# Reading a minibinder interface on the immunity factor for TNT

The surface covered by this binder combines helices, strands and loops, with charged side chains scattered among nonpolar ones. It belongs to the immunity factor for TNT from Mycolicibacterium, and the sequence shown may be a single domain of that protein.

Target sequence: MNPLSPYRELMSWANRAGYSVTPTDQTNATVFWSDPGGEIRYYCRNEYGQRVSLTRVTREGPEELVLIAATNEVLQRYLIGRFGNVIRDELGLDVLRAPWTVDQVAEGYAVTDMGDDGCRALLRDGSVVAKAPEATLSLLTLVPLSHYMRLSIADLMDSFLDPHGAPLLENGHYA

Starting binder, 65 residues: RLRELMNQLLNAKRAAEARSLAQQIADYLIDNGHKEEDKKRVKIVFRAAQINFPFVDFDKIFRRI

Computed backbone of the complex, before any changes:
């Protein structure tokens, strides 16, 4: 039995990116927050079923939904990519720029039009993998996620540490 | 000028570069006045940049406008 979970690897990854992690706050959320100023906070919460939500709060702004993931493993991949570019910047590497158009969605995945709930969905073989709000920003969230989903957690992390982004990128392009 | 700065921000490769460009955009709008449409576009562009540079507090810079 593997005693490590992807969640523990994510905490270590976030710490490497300079994020502090509160594993369980007073509301049973996992909280990621930047630097001692703490002006940007990300809250990860268990939702109904196996779903997990990610929200973002700034000190003077309302809590905004970023992503609803079908499982914890989906959300972990999203966060690996977000924290991964922070780690790259600390290493002196260029960002792995996120793909963001519908035609850049990874093979085997599709992104829906806006639904009545104000979200687009990322689909894998017709099943919902994640949802994100807002017509434009949802593409910036879901399209890169489709590429992260095709890799193991280890390979995804290795991609952000590789100067050329391999294996996530191949010859400078998303596969 | 505003369009050029927004394009540069979307193509930024490093966090310090992205932060500086966002500040220049805010300064430009403060100095030259702005339409609501321009401010809405800048908000979307800052949110897009936030995807690549989650550590940069673009909301703080946007609030200056």
């Amino acid at each position: 039995m593997n005693p490590l979970s992807p969640y523990r690897e994510l905490m270590s990854w976030a710490n490497r990116a300079g994020y502090s992690v509160t594993p369980t706050d007073q509301t049973n959320a996992t909280v990621f927050w930047s630097d001692p100023g703490g002006e940007i906070r990300y809250y990860c919460r268990n939702e109904y079923g196996q779903r997990v939500s990610l929200t973002r709060v700034t000190r003077e702004g309302p809590e905004e939904l970023v992503l609803i993931a079908a499982t914890n493993e989906v959300l972990q991949r999203y966060l690996i990519g977000r924290f991964g570019n922070v780690i790259r910047d600390e290493l002196g590497l260029d960002v792995l720029r996120a793909p963001w158009t519908v035609d850049q969605v990874a093979e085997g995945y599709a992104v829906t039009d806006m639904g009545d709930d104000g979200c687009r969905a990322l689909l894998r073989d017709g099943s919902v993998v994640a949802k994100a709000p807002e017509a434009t920003l949802s593409l910036l969230t879901l399209v890169p996620l489709s590429h992260y989903m095709r890799l193991s957690i280890a390979d995804l992390m290795d991609s952000f540490l590789d100067p050329h982004g391999a294996p996530l990128l191949e010859n400078g392009h998303y596969a | 000028r505003l369009r050029e700065l927004m394009n540069q921000l979307l193509n930024a490769k490093r966090a310090a570069e992205a932060r500086s460009l966002a500040q220049q955009i805010a300064d430009y709008l403060i100095d030259n006045g702005h339409k609501e449409e321009d401010k809405k576009r800048v908000k979307i562009v800052f949110r897009a940049a936030q995807i690549n540079f989650p550590f940069v507090d673009f909301d703080k810079i946007f609030r200056r406008i």

All structures and outcomes here are computed, not measured, so real binding may differ.

At the start, binder residues 11 to 15, where helix 1 turns into helix 2, lie along the target from D89 to R97. The binder's helix 3 and the following loop face target residues including Y19, R56, E64, R82, V86 and L137. Each variant makes one replacement in the current lead, meaning the best design so far, and is compared with it. Replacements always refer to the binder.

## Helix 3

Binder A48 only grazes target L137 and L140. Could A48R give the binder a tighter predicted hold?

No, the modelled hold stays similar. The arginine reaches target W100, while binder R63 loses its salt bridge to target E60. Gains and losses may offset each other, and the starting design remains the current lead.

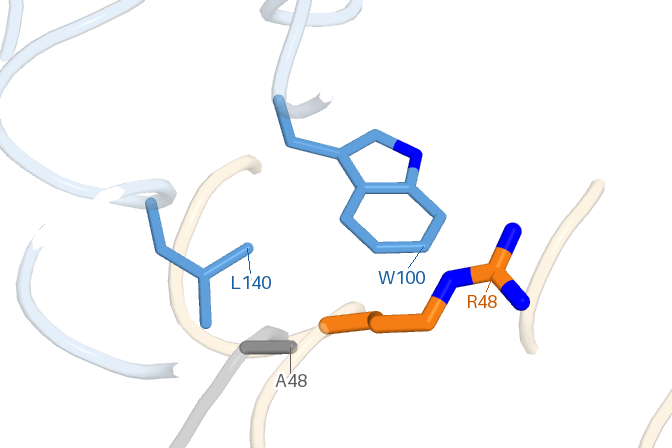
A48R is shown with the old side chain in gray, the new one in orange, and target W100 and L140 in blue. In every panel, a dashed line is a polar contact in that particular model; the discussion ignores those that don't recur across predictions.

Binder R47 forms a salt bridge with target E64, rests against L137 and sits near the target's like-charged R56. Before R47K goes on an order sheet, is it expected to hurt binding?

No, it is predicted to be essentially neutral. Lysine keeps both the salt bridge and the L137 contact, which suggests that either long, positive side chain can serve. R47 stays.

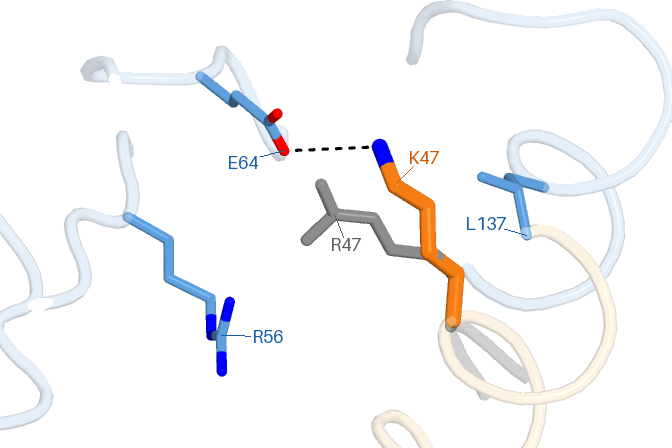
R47K is shown with target R56, E64 and L137.

## The junction of helices 1 and 2

Binder L10, in helix 1, makes only glancing contact with target R97. What is the computed verdict on L10I: tighter, looser or the same?

About the same, by prediction. The isoleucine's backbone hydrogen-bonds to R97, but such a bond needs no particular side chain, and exchanging similar nonpolar residues probably alters little else. L10 is kept.

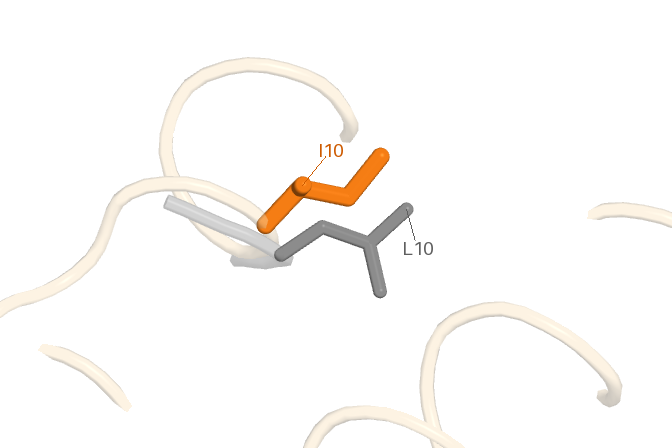
L10I is shown with no target residue close enough to be drawn.

Binder A15, in helix 2, hydrogen-bonds through its backbone to target D89. For the A15P variant, in which direction does predicted binding move, if any?

Downward: modelled binding deteriorates. Proline rests against D89 without the hydrogen bond, and a new contact between binder I44 and target T136 does not compensate. The likely cause is that proline has no backbone NH to donate. A15 stays.

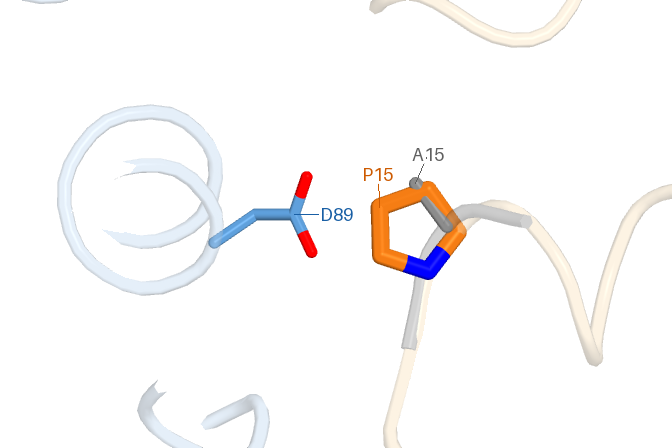
A15P is shown with target D89.

Binder N11, at the end of helix 1, makes a backbone hydrogen bond to target R97. Could N11D tighten the modelled hold?

No, the predicted hold is much as before. Aspartate keeps the backbone bond but forms no salt bridge with R97, so its negative charge apparently goes unused. The current lead is unchanged.

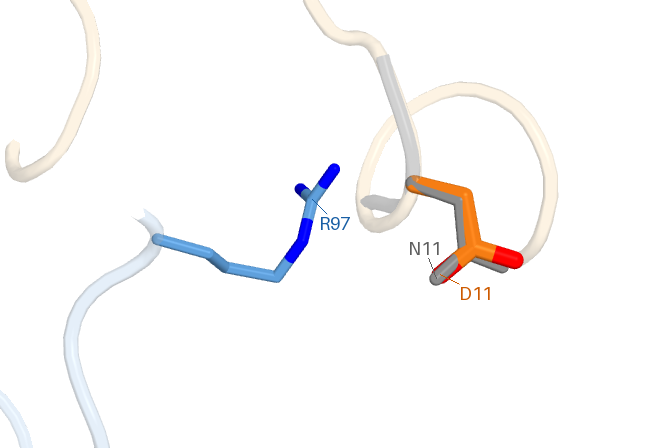
N11D is shown with target R97.

## Along the face of helix 3

Binder N52 lies against target V95. Would ordering N52L mean accepting weaker predicted binding?

No, it is actually predicted to help, and this variant becomes the current lead. Leucine still touches V95, binder I51 gains contact with target L137, and binder N11 loses its backbone bond to target R97. A nonpolar side chain plausibly suits the neighboring valine better than an amide does, although the contacts alone hardly explain the gain.

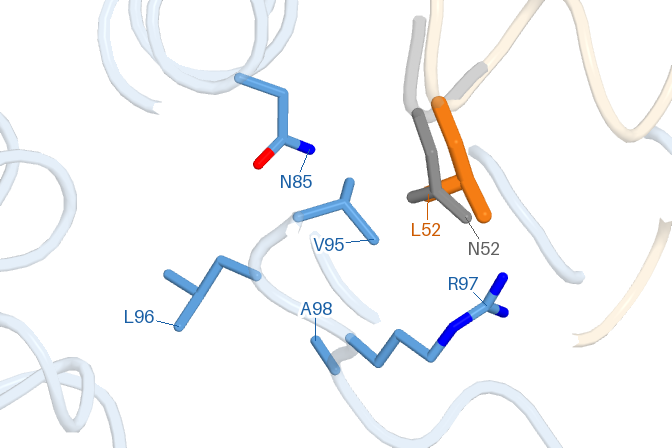
N52L is shown with target N85, V95, L96, R97 and A98.

Binder Q50 leans on target R56 and hydrogen-bonds to it. Is binding with Q50K predicted to be tighter, looser or the same?

The same, near enough, in the prediction. Lysine leaves R56 and only brushes target T58. Binder I51, L52 and P54 lose some packing, while additions elsewhere include a salt bridge from binder R47 to target E134. These shifts may balance out, and Q50 is retained.

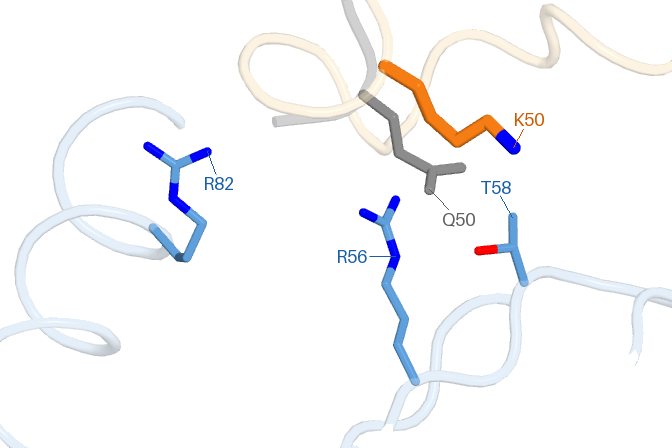
Q50K is shown with target R56, T58 and R82.

In the current lead, binder R47 still pairs with target E64 and contacts L137. Which way, if either, does R47T move computed binding?

Steeply downward: predicted binding is far worse. Threonine touches L137 but makes no salt bridge. Binder Q50 also loses its contacts with target R56, and binder I51 its contact with target L140. A short, neutral side chain probably cannot reach E64 or steady this part of the helix. R47 stays.

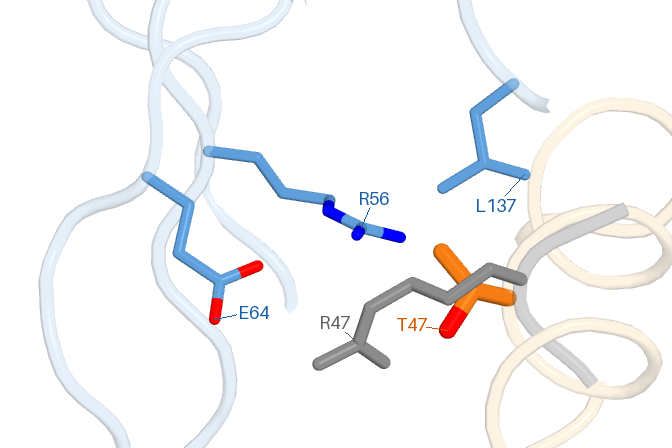
R47T is shown with target R56, E64 and L137.

## Helix 1 and its adjoining loop

Binder L9 has only slight contact with target R97. Could L9H give a tighter hold in the prediction?

No, the predicted hold is far looser, and the variant is dropped. It cannot be placed reliably on the target, so there are no new contacts to interpret. One possibility is that leucine supports the binder's own fold in a way that the more polar histidine cannot.

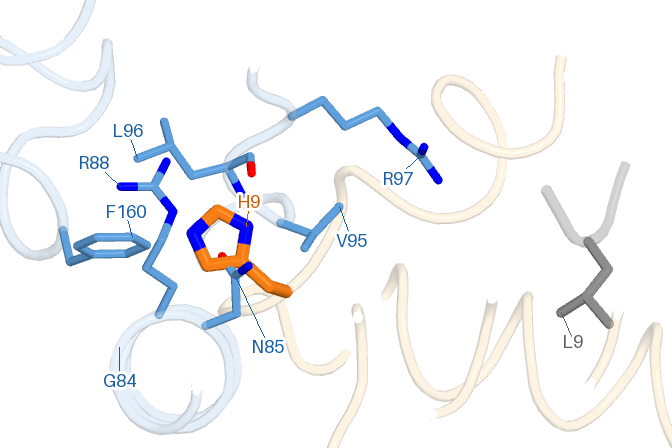
L9H is laid onto the earlier design's pose, with target G84, N85, R88, V95, L96, R97 and F160.

Binder R14, in the loop, forms a salt bridge with target D89, hydrogen-bonds to its backbone and lies against target G92. Before ordering R14S, should we expect it to hurt binding?

Yes, predicted binding suffers. Serine only skims target D89 and V95. Binder L10, A12 and A15 lose their backbone bonds to the target, although binder N11 gains contacts with target R97. Arginine's reach and charge seem to anchor the whole segment, and it is kept.

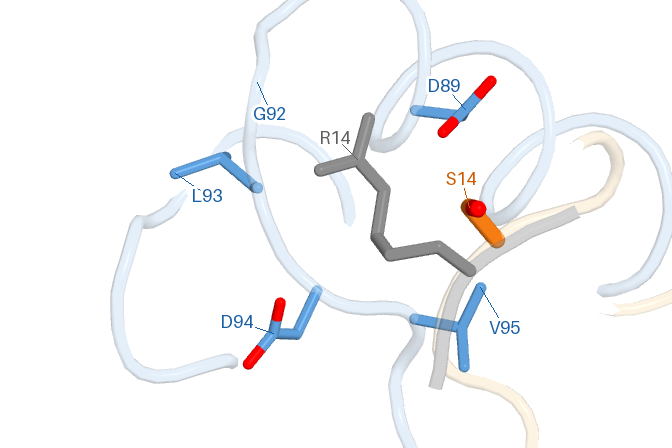
R14S is shown with target D89, G92, L93, D94 and V95.

## Helix 3 and the loop beyond it

Binder L52 sits against target V95. What is the predicted verdict on L52A: tighter, looser or unchanged?

Looser, as modelled. Alanine scarcely reaches target N85 and V95, and binder I51 loses contact with target L137. Since leucine outperforms both asparagine and alanine, the position appears to favor bulk and nonpolar character together. L52 stays.

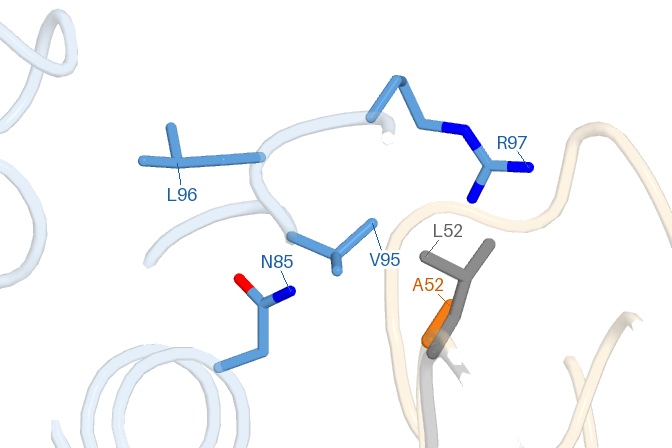
L52A is shown with target N85, V95, L96 and R97.

Binder R47 offers a salt bridge to target E64 and packing against L137. For the R47Y variant, what is the direction of any expected change in binding?

Downward: computed binding weakens. Tyrosine touches both residues and hydrogen-bonds to E64, while binder I51 and L52 lose packing. With lysine tolerated, tyrosine worse and threonine far worse, the likely preference is for length plus positive charge, which a neutral hydrogen bond only partly replaces. R47 remains.

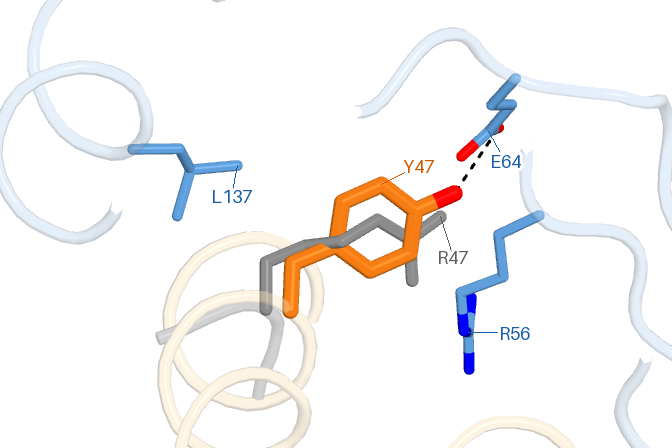
R47Y is shown with target R56, E64 and L137.

Binder V56, in the loop after helix 3, lightly brushes target I40 and R56. Could V56M strengthen the computed hold?

No, the predicted hold stays similar. Methionine merely grazes I40, suggesting that this side chain contributes little to the interface. Binder A12, L52 and F55 lose contacts with target R97, V95 and S34, respectively, at no evident cost. V56 is kept.

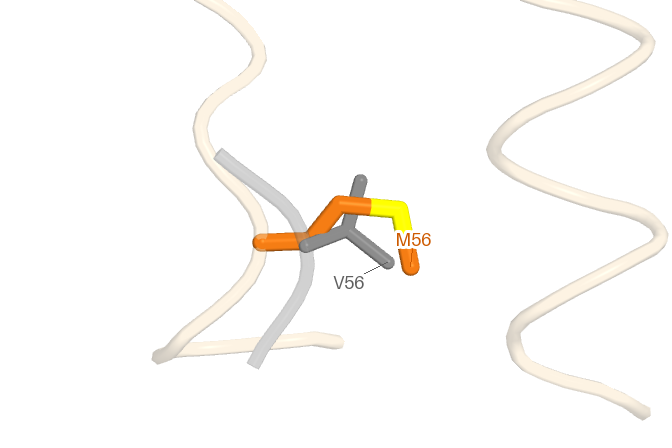
V56M is shown with no target residue near enough to be drawn.

## The loop between helices 1 and 2

In the current lead, binder A12 makes a backbone hydrogen bond to target R97. If A12S goes on the order sheet, is binding predicted to suffer?

Yes, modelled binding is weaker. Serine has only faint contact with target V95 and R97, and the backbone bond is gone. Binder N11 gains a hydrogen bond to R97, while binder L52 slips off V95. The hydroxyl may disturb how the loop sits, and A12 stays.

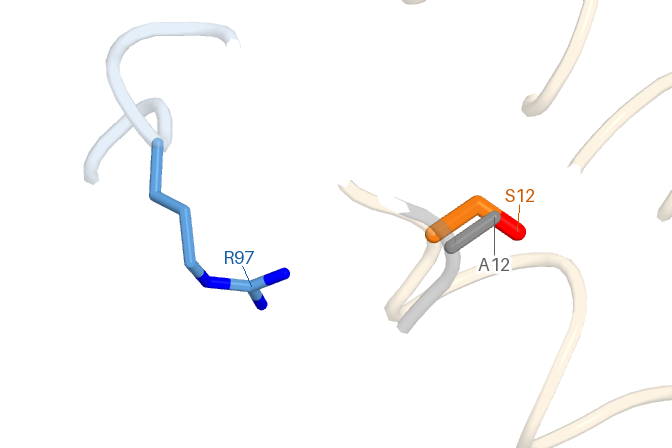
A12S is shown with target R97.

A12L puts a larger, nonpolar side chain on that same binder residue, whose backbone bonds to target R97. Is the computed verdict tighter, looser or the same?

Looser, by prediction, so alanine is retained. Leucine hardly meets target V95, and both the backbone bond and binder L52's packing disappear. V56M loses these too without penalty, so they are not a full explanation. As both polar and nonpolar replacements fare worse, small size may be what matters.

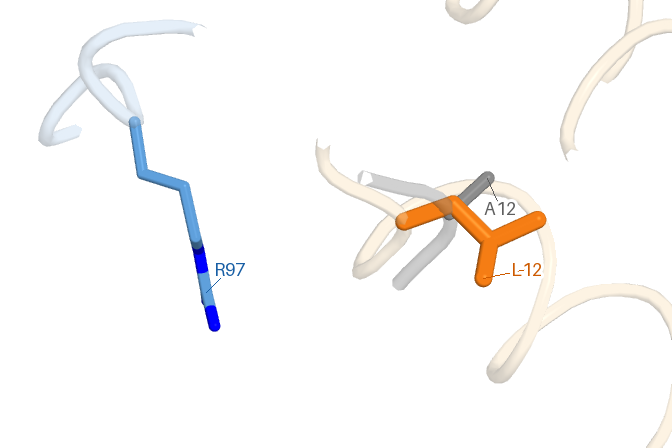
A12L is shown with target R97.

Binder R14 engages target D89 through charge and hydrogen bonding, and also touches target G92. In which direction, if any, does R14N shift predicted binding?

Downward: binding is expected to deteriorate. Asparagine only just reaches D89, and losses elsewhere include binder A15's backbone bond to that residue. As with serine, a shorter, neutral side chain seems unable to do arginine's job. The current lead stands.

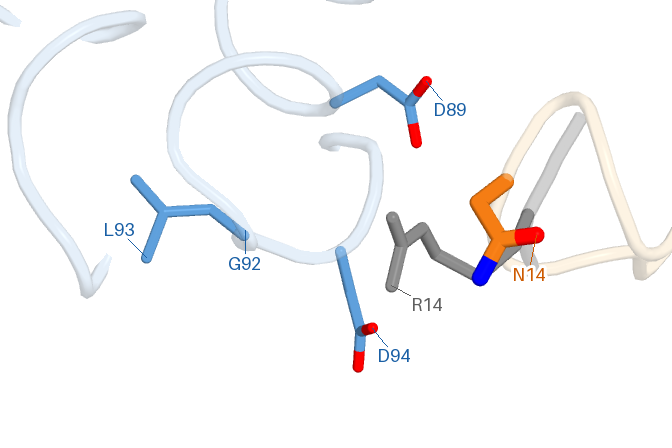
R14N is shown with target D89, G92, L93 and D94.

## The loop between helices 3 and 4

Binder P54 rests against target R82 and V86. Could P54E give the binder a tighter predicted hold?

Yes, the modelled hold is tighter, and this variant becomes the current lead. Glutamate forms salt bridges with target R56 and R82, hydrogen-bonds to target Y19 and Y42, and fits against Y19, I40, Y42 and V86. Binder F55 also gains contact with I40. Arginines and tyrosine hydroxyls are natural partners for a carboxylate, which probably outweighs the loss of binder Q50's hydrogen bond to R56 and binder I51's contact with target L137.

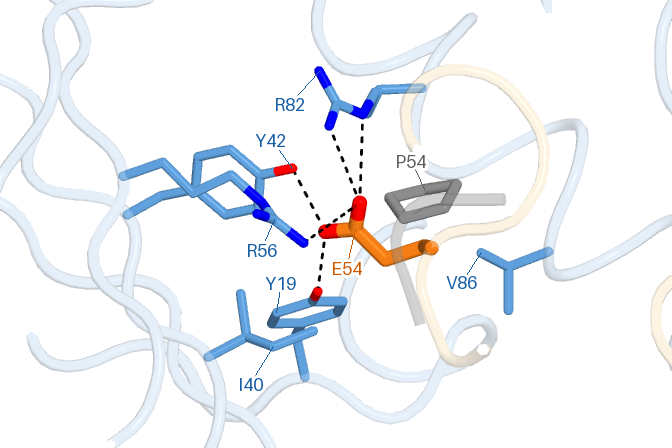
P54E is shown with target Y19, I40, Y42, R56, R82 and V86.

## The whole interface

The best design overall carries N52L and P54E. Its predicted binding is far better than that of the starting design, and its interface is modelled with confidence.

Final binder: RLRELMNQLLNAKRAAEARSLAQQIADYLIDNGHKEEDKKRVKIVFRAAQILFEFVDFDKIFRRI

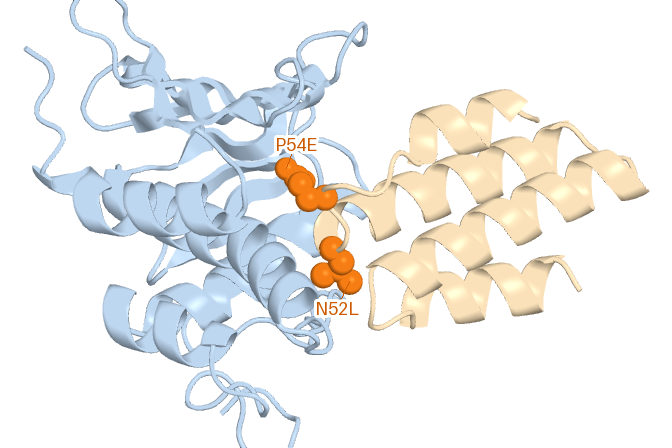
The final complex is shown with the target in pale blue, the binder in pale orange, and side chains that differ from the start as orange spheres.

The predictions favor a binder that meets this target's charges with well-placed partners. That means arginine at binder position 14 for target D89, a long positive side chain at 47 for target E64, and glutamate at 54 for the target site formed by R56, R82, Y19 and Y42.

They also favor a bulky nonpolar residue such as leucine at binder position 52, although its contact with target V95 comes and goes and is not evident in the final model. Nearby, binder I51 lies against target L140, F53 against target V95, and F55 against target Y19, S34, I40 and V86, but no variant tests these positions. The backbone of binder residues 10 to 15 hydrogen-bonds to target R97, V95 and D89, and in this region the predictions favor keeping L9, a small alanine at 12 and a backbone NH at 15.

The choices to avoid, by prediction, are above all histidine at binder position 9 and threonine at 47, followed by tyrosine at 47, shorter neutral residues at 14, serine or leucine at 12, proline at 15 and alanine at 52. The replacements tried at 10, 11, 48, 50 and 56 leave computed binding about where it was.